Side-chain replacements in a nanobody against QslA

The target is the LasR-specific antiactivator QslA domain-containing protein from Pseudomonas.

Target sequence: MSRRGVCRLAAHDEHPGVEINLPARQQAAFDLGANCAQAWLETPNPGWLWAGMLAERDLLRSEAARRAFDIGFLSRLHQRLRSPGDGGRPSG

Starting nanobody, numbered sequentially rather than by an antibody scheme: QLQLVESGGGLVQAGGSMRLSCAASGSISKAFMGWHRQAPGKQRELVAAIIGDTTYYDDSVKGRFTISRDNTKNTVYLQMNSLKVEDTAVYYCARVDFAEGYKRYWGQGTQVTVSS

This is the structural model for those sequences.
């Protein structure tokens, strides 16, 4: 069934949440990716983490889920890099 | 070395329910935990995963299986409802550790057999 909703990256620390242009049914795979990025951000020596991230995304059977994972991962990294409160608008 | 021990498997009739447990020897509160399964003659496949409060399910089990965790007992659960014969497999608990390099730990597996 088609859905109108979109995925949402939750707020983290002083960074507001944002809507992401992906169908809401992909929210779980998106969140899995975003949480992997958070784990990476909390890791003292993260240089090898990319190979681990790719290995984990490859276990997702559908291309749509793998893409949602990737976008979730990158979205969380981008959120961390942005200045807090910097014109962040929830609309797409 | 991290230890993962699965339990709760066995024989169940189609339409029935079963709960698997995976006891970890260390904290799982922020761990990337998953349940995988391997049917005879098939490749091991991811069934469900949990990290933080986020859960993921393969389409083949969505709506029927629920992954959860109890951080005080360092245990991850897989509640399996509306079981089908095609759910028959060895179910493995897995943990992914990122701290000192990518590492995936596997439990020994527990057999789930769904009969007519």
């Amino acid at each position: 069934m088609s859905r109108r909703g979109v995925c949402r990256l939750a707020a983290h620390d002083e960074h507001p949440g944002v809507e992401i242009n992906l169908p809401a049914r992909q929210q779980a795979a998106f969140d899995l990716g975003a949480n992997c990025a958070q784990a990476w951000l909390e890791t003292p020596n993260p240089g090898w983490l990319w190979a681990g991230m790719l290995a984990e995304r490859d276990l997702l059977r559908s291309e749509a889920a793998r893409r949602a994972f990737d976008i979730g991962f990158l979205s969380r990294l981008h959120q961390r890099l942005r200045s807090p409160g910097d014109g962040g608008r929830p609309s797409g | 070395q991290l230890q993962l021990v699965e339990s709760g498997g066995g024989l169940v009739q189609a339409g029935g329910s079963m709960r698997l447990s995976c006891a970890a020897s260390g904290s799982i509160s922020k761990a990337f935990m998953g349940w995988h399964r391997q049917a005879p003659g098939k490749q091991r496949e991811l069934v469900a995963a949990i990290i933080g409060d986020t859960t993921y399910y393969d389409d083949s089990v969505k709506g029927r299986f629920t992954i959860s965790r109890d951080n005080t007992k360092n245990t991850v659960y897989l509640q399996m409802n509306s079981l089908k014969v095609e759910d028959t497999a060895v179910y493995y608990c897995a943990r992914v550790d990122f701290a000192e390099g990518y590492k995936r730990y596997w439990g020994q597996g527990t057999q789930v057999t769904v009969s007519s």

All structures and outcomes here come from computer prediction, and none has been measured in an experiment.

What happens with phenylalanine in place of Ile51 and valine in place of Phe98? In the starting nanobody, our first incumbent, Ile51 in the CDR2 loop touches target Asn35, and Phe98 in CDR3 touches target Leu49.

Result: The design ranks worse. It has no reliable modelled pose, and this pair alone cannot tell us which replacement is responsible.

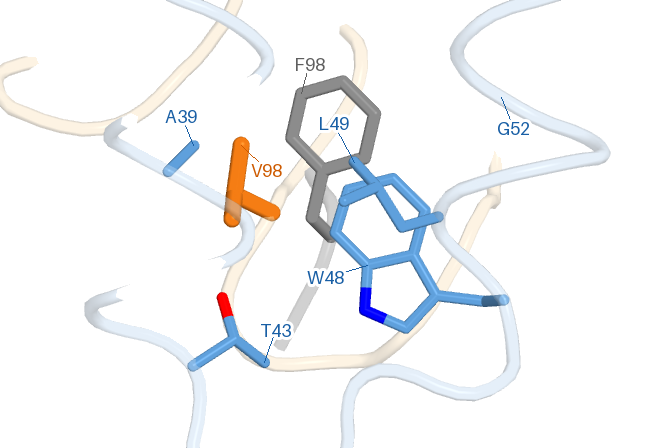
Valine in place of Phe98 near target Ala39, Thr43 and Leu49, with the old side chain gray, the new one orange and target residues blue. Here and below, any dashes link polar atoms that lie close in one sampled model; the discussion ignores those that don't recur across predictions.

How about histidine in place of Thr54? This CDR2 threonine rests against target Asp31 and hydrogen-bonds to target Asn35.

Result: Predicted affinity decreases. The new contacts are uncertain, but a bulkier ring may be unable to reproduce the hydrogen bond of the compact threonine.

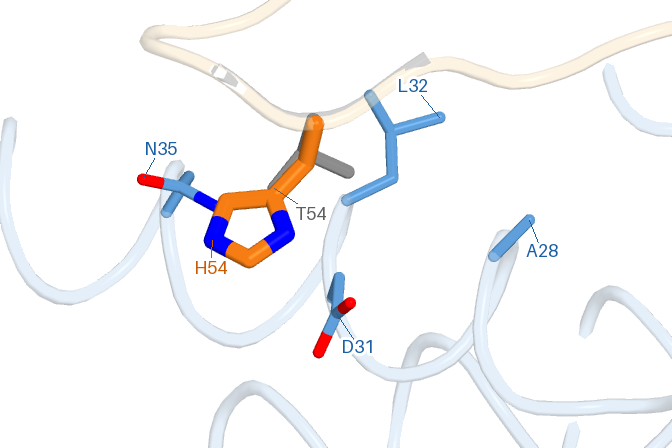
Histidine in place of Thr54, laid onto the incumbent's pose beside target Asp31, Leu32 and Asn35.

What does phenylalanine in place of Ile51 do by itself? The isoleucine's only partner on the target is Asn35.

Result: This design ranks far better and becomes the incumbent. Phe51 lies against target Asn35 and Cys36 and makes a backbone hydrogen bond with Asn35, while binder Thr54 gains contact with target Leu32. The broad ring probably covers this helix more fully. That also points to valine at 98 as the liability in the first design.

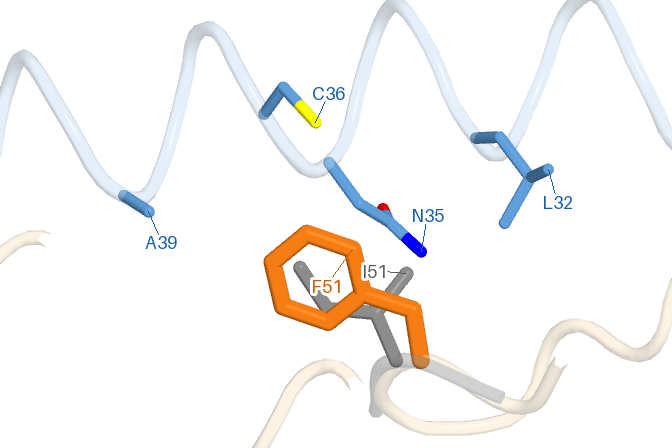
Phenylalanine in place of Ile51, with target Leu32, Asn35, Cys36 and Ala39.

What follows from tyrosine in place of Phe32 and serine in place of Ala99? Phe32, in CDR1, meets target Leu32, Cys36 and Glu56, while Ala99, in CDR3, only grazes target Thr43.

Result: The pair is predicted to stabilize the complex, and both replacements carry forward. Tyr32 keeps target Cys36 and Glu56 but loses Leu32, Ser99 still just brushes Thr43, and binder Phe98 leaves target Leu49. Each replacement adds a hydroxyl, but the contacts do not explain the gain, and neither can be credited alone.

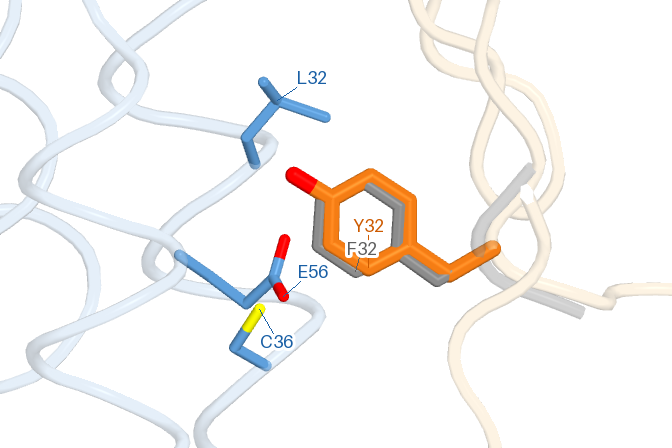
Tyrosine in place of Phe32, with target Leu32, Cys36 and Glu56.

How does CDR3 respond to tryptophan in place of Phe98 and histidine in place of Arg104? Phe98 now touches target Cys36, Ala39 and Met53, with a backbone hydrogen bond to Thr43. Arg104 forms a salt bridge with target Glu56.

Result: Predicted affinity decreases sharply, and no dependable pose emerges. Tryptophan may crowd the site, and the shorter, mostly neutral histidine is unlikely to keep the salt bridge. Either could account for the loss.

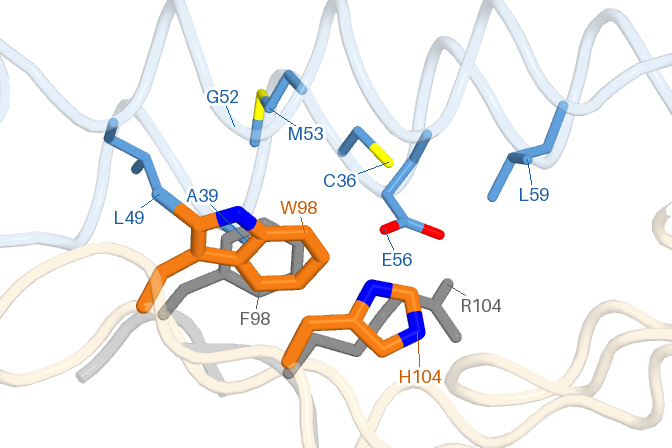
Tryptophan in place of Phe98 and histidine in place of Arg104, with target Cys36, Ala39, Met53 and Glu56.

What if we combine histidine in place of Thr54 with serine in place of Tyr102? Thr54 contacts target Asp31 and Leu32 and hydrogen-bonds to Asn35. Tyr102, in CDR3, lies over target Gly52 and Glu56 and hydrogen-bonds to the glutamate.

Result: The combination ranks far worse and cannot be placed with confidence. Histidine at 54 is already unfavorable alone in the starting design, and serine, probably too short to reach Glu56, may add to the cost.

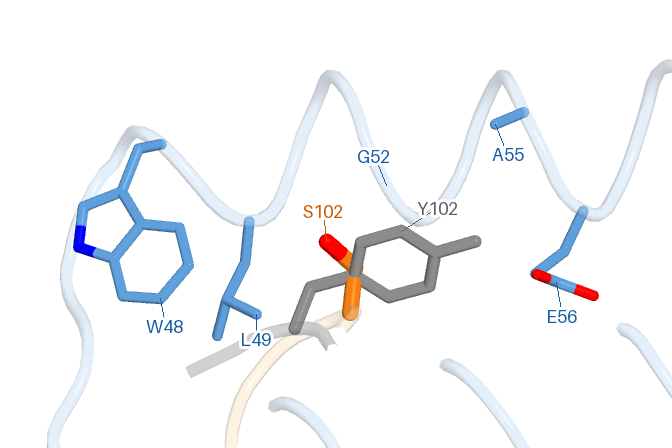
Serine in place of Tyr102, laid onto the incumbent's pose near target Gly52, Ala55 and Glu56.

What should we expect from threonine in place of Tyr56? This CDR2 tyrosine sits against target Ala28, Ala29, Leu32 and Leu60.

Result: The replacement is predicted to destabilize the complex greatly. The pose is unresolved, but threonine, although it retains a hydroxyl, presumably cannot span this nonpolar patch as a ring does.

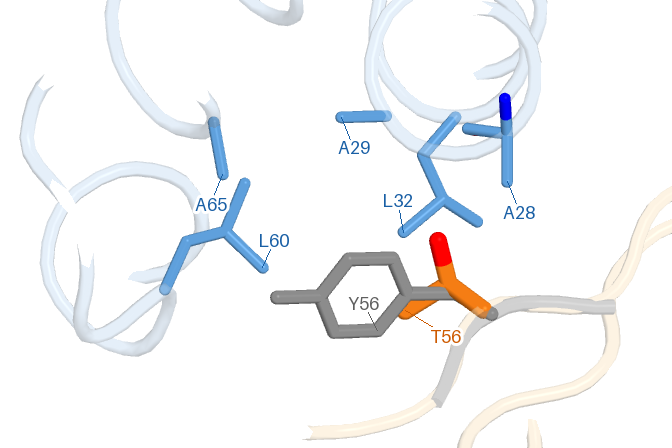
Threonine in place of Tyr56, laid onto the incumbent's pose by target Ala28, Ala29, Leu32 and Leu60.

And valine in place of Gly101? This CDR3 glycine has no consistent contact with the target.

Result: Predicted affinity increases, making this the new incumbent. Val101 only skims target Leu49. Binder Phe98 gains target Glu56 and loses Ala39, binder Tyr32 loses target Glu56, and framework His36 loses target Leu59. So faint a new contact explains little, though valine may help by restricting a flexible loop.

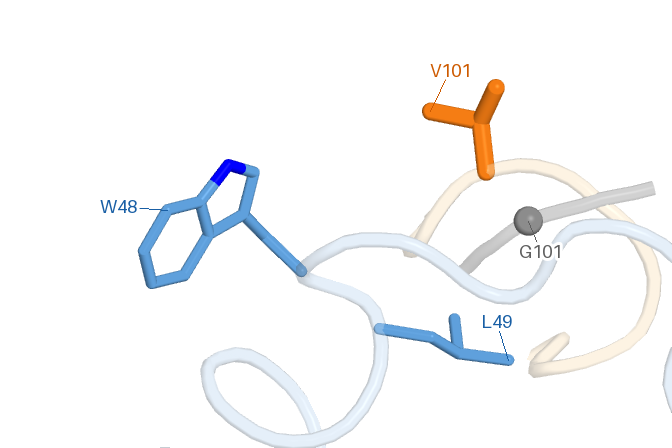
Valine in place of Gly101, with target Trp48 and Leu49.

Where does a design with tryptophan in place of Tyr56 and histidine in place of Val96 land? Tyr56 covers target Ala28, Ala29, Leu32 and Leu60, and Val96, in CDR3, leans on target Glu56.

Result: It ranks far worse, with no trustworthy pose. Both side chains grow, so crowding is plausible, but we cannot say at which position.

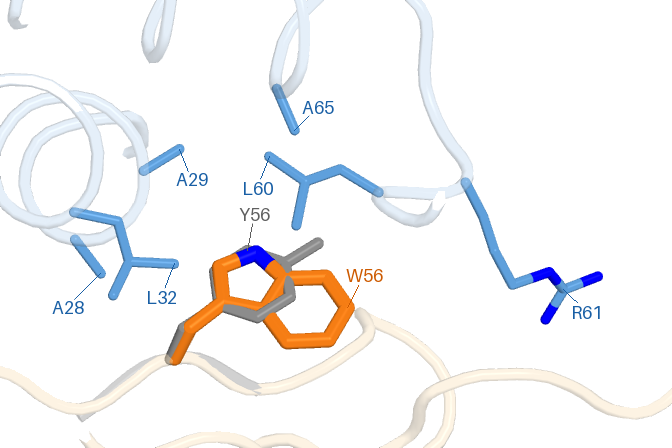
Tryptophan in place of Tyr56, laid onto the incumbent's pose by target Ala28, Ala29, Leu32 and Leu60.

What is the effect of isoleucine in place of Arg104, the binder's salt-bridge partner for target Glu56?

Result: There is a large decrease in predicted affinity. The new contacts cannot be read reliably, but a hydrocarbon side chain cannot pair with a carboxylate, so the missing charge is a likely cause.

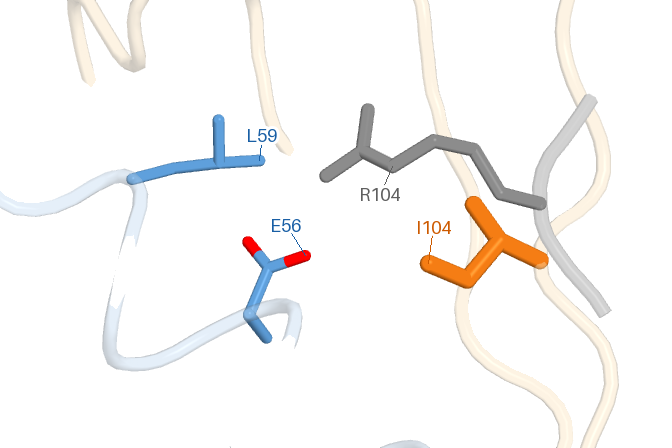
Isoleucine in place of Arg104, with target Glu56 and Leu59.

How does CDR2 fare with histidine in place of both Phe51 and Tyr56? Phe51 engages target Asn35 and Cys36, and Tyr56 the target's patch of alanines and leucines.

Result: The pair is predicted to destabilize the complex severely, leaving its geometry uncertain. Histidine is aromatic but smaller and more polar, which may suit one or both surfaces poorly.

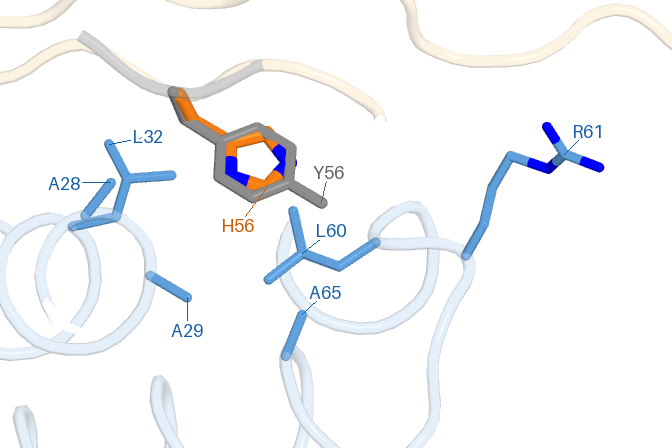
Histidine in place of Tyr56, laid onto the incumbent's pose by target Ala28, Ala29, Leu32 and Leu60.

What about arginine in place of Tyr56 and histidine in place of Phe98? Tyr56 occupies that same patch, and the incumbent's Phe98 nestles among target Cys36, Leu49, Met53 and Glu56.

Result: The design ranks far worse and finds no convincing pose. Both replacements bring polar groups to largely nonpolar surroundings, a likely penalty that we cannot divide between them.

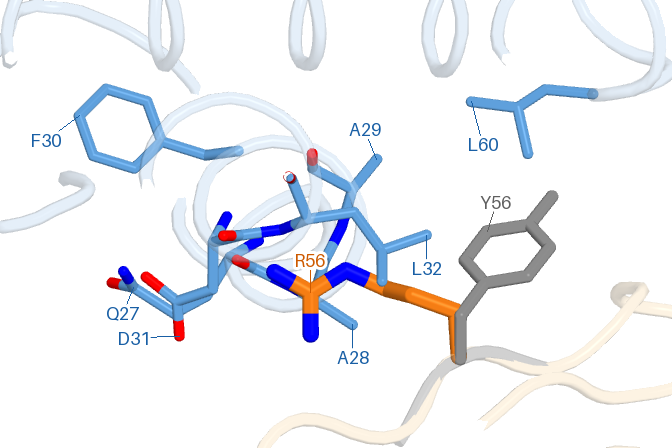
Arginine in place of Tyr56, laid onto the incumbent's pose by target Ala28, Asp31, Leu32 and Leu60.

How does lysine in place of Phe98 compare? The ring's neighbors on the target include acidic Glu56 as well as Cys36, Leu49 and Met53.

Result: Predicted affinity decreases steeply. With no secure pose to inspect, we can only infer that losing the ring and putting a charge among nonpolar residues outweighs any attraction to Glu56.

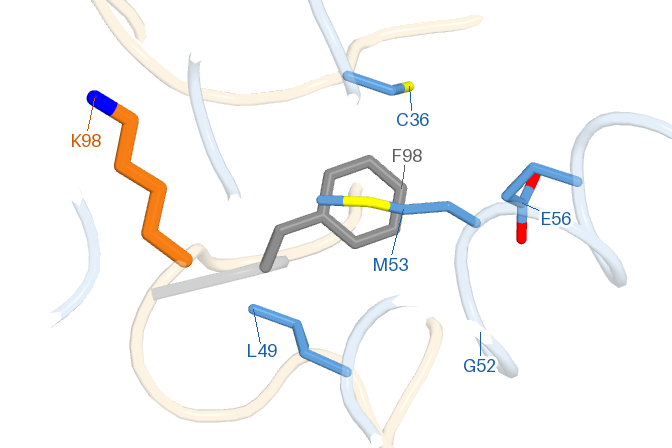
Lysine in place of Phe98, laid onto the incumbent's pose among target Cys36, Leu49, Met53 and Glu56.

What comes of phenylalanine in place of Tyr102? The tyrosine rests on target Gly52 and Glu56 and hydrogen-bonds to the latter.

Result: This design ranks far worse. Phe102 touches both residues, but the hydrogen bond is gone. Binder Phe98 also shifts, leaving target Glu56 for Ala39 and a backbone hydrogen bond to Thr43. Since only a hydroxyl is removed, its bond to Glu56 probably matters a great deal.

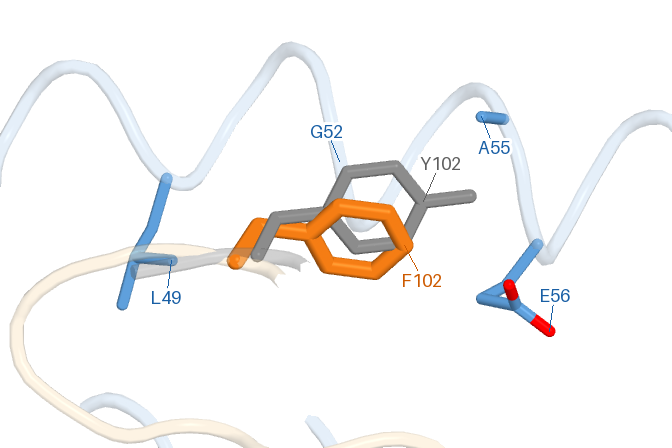
Phenylalanine in place of Tyr102, with target Gly52, Ala55 and Glu56.

What does isoleucine in place of Phe51, a return to the starting residue, do in the present incumbent? The phenylalanine contacts target Asn35 and Cys36, with a backbone hydrogen bond to Asn35.

Result: The reversal is predicted to destabilize the complex strongly. Ile51 still touches Asn35 but loses Cys36 and the hydrogen bond. Binder Thr54 loses target Leu32, and binder Phe98 loses target Met53 and Glu56. Contacts gained by binder Tyr32, His36 and Ala49 do not compensate, suggesting that the ring helps seat the wider interface.

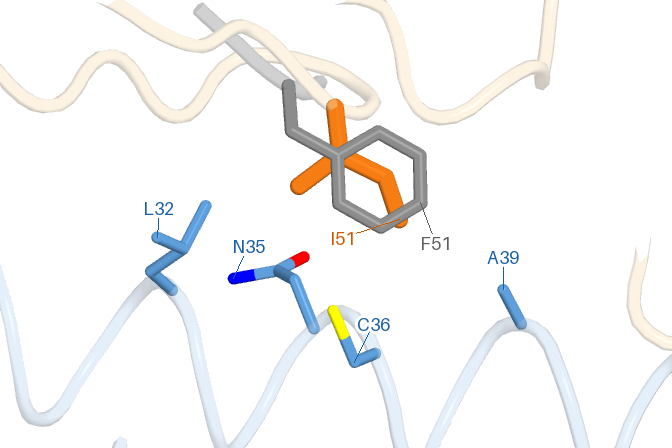
Isoleucine in place of Phe51, with target Leu32, Asn35, Cys36 and Ala39.

And leucine in place of Phe51, facing the same target residues, Asn35 and Cys36?

Result: Predicted affinity decreases greatly. Leu51 reaches both, and binder Ala49 picks up target Leu32, yet the backbone hydrogen bond is absent. Hydrophobic contact alone seems insufficient, and the flat ring may set up the geometry for that bond.

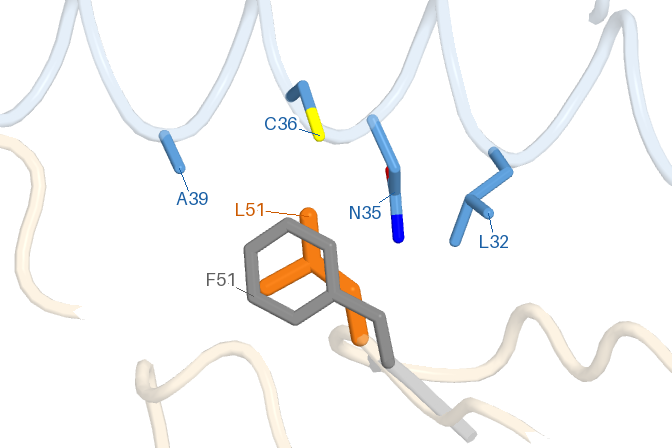
Leucine in place of Phe51, with target Leu32, Asn35, Cys36 and Ala39.

How does leucine in place of Tyr56 perform, where the tyrosine meets target Ala28, Ala29, Leu32 and Leu60?

Result: It ranks far worse. Leu56 keeps Ala29 and Leu60 but misses Ala28 and Leu32, which binder Thr54 and Phe51 respectively pick up. Framework Glu45 also loses its packing against target Arg61. Leucine matches the patch in chemistry but apparently lacks the breadth to cover it.

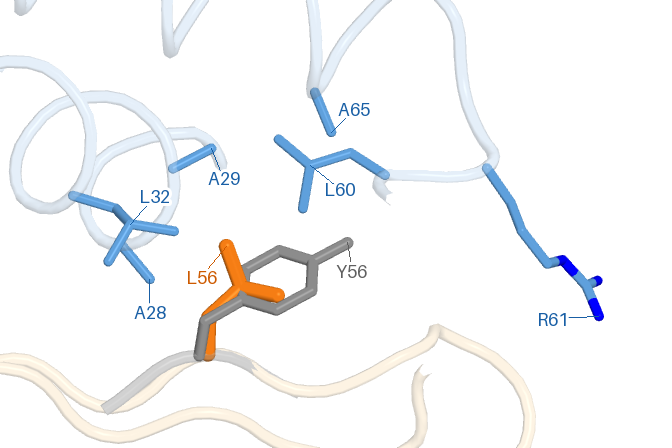
Leucine in place of Tyr56, with target Ala28, Ala29, Leu32 and Leu60.

What happens with lysine in place of Phe51 and threonine in place of Asp53? Phe51 lies on target Asn35 and Cys36, whereas its CDR2 neighbor Asp53 has no lasting target contact.

Result: The design ranks far worse, and its pose is indeterminate. Losing the ring could suffice, given the other variants at 51, but the effect of Thr53 is not isolated.

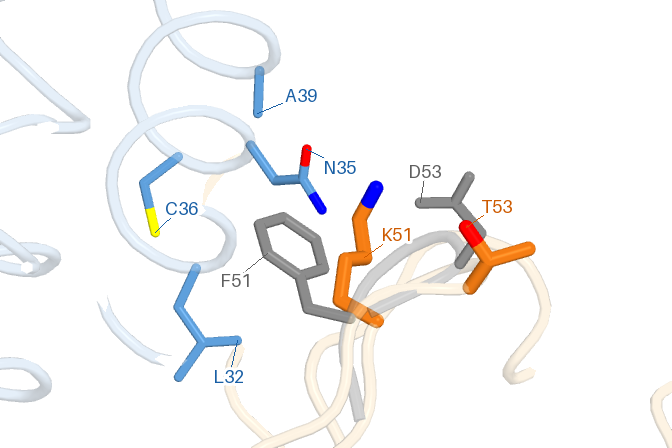
Lysine in place of Phe51 and threonine in place of Asp53, laid onto the incumbent's pose near target Asn35 and Cys36.

The best design overall carries tyrosine in place of Phe32, phenylalanine in place of Ile51, serine in place of Ala99 and valine in place of Gly101. It ranks far better than the start, and its interface is predicted with confidence.

Final sequence: QLQLVESGGGLVQAGGSMRLSCAASGSISKAYMGWHRQAPGKQRELVAAIFGDTTYYDDSVKGRFTISRDNTKNTVYLQMNSLKVEDTAVYYCARVDFSEVYKRYWGQGTQVTVSS

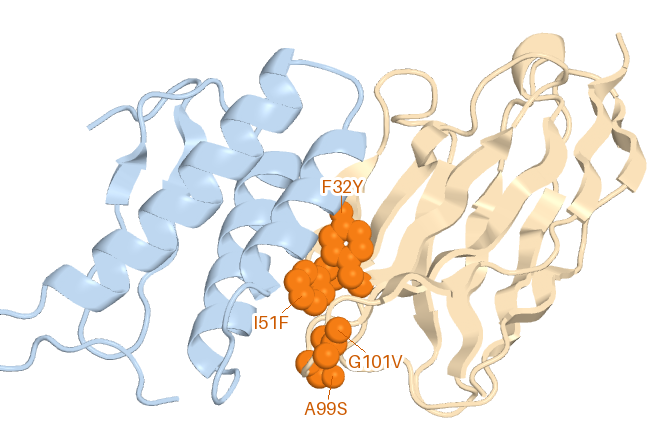
The whole final complex, with the target pale blue, the binder pale orange and the side chains that differ from the start as orange spheres.

What, then, does this target want from a binder? The predictions favor aromatic rings on its largely nonpolar surfaces: Phe51 against target Asn35 and Cys36, Tyr56 across target Ala28, Ala29, Leu32 and Leu60, and Phe98 among target Cys36, Leu49 and Met53. They also favor specific polar partners, with the binder's Tyr102 hydroxyl and Arg104 charge meeting target Glu56, and its small Thr54 bonding to target Asn35. Binder Val101 is favored too, as are Tyr32 and Ser99 taken together. Binder Glu45 and Asp58 form modelled salt bridges with target Arg61, though no replacement tests them.

The predictions argue against aliphatic side chains at binder position 51, smaller ones at 56, histidine at 54, lysine and probably valine at 98, and removing either polar partner of target Glu56. Even conservative replacements rank far worse here when they give up a hydrogen bond or part of a ring's coverage.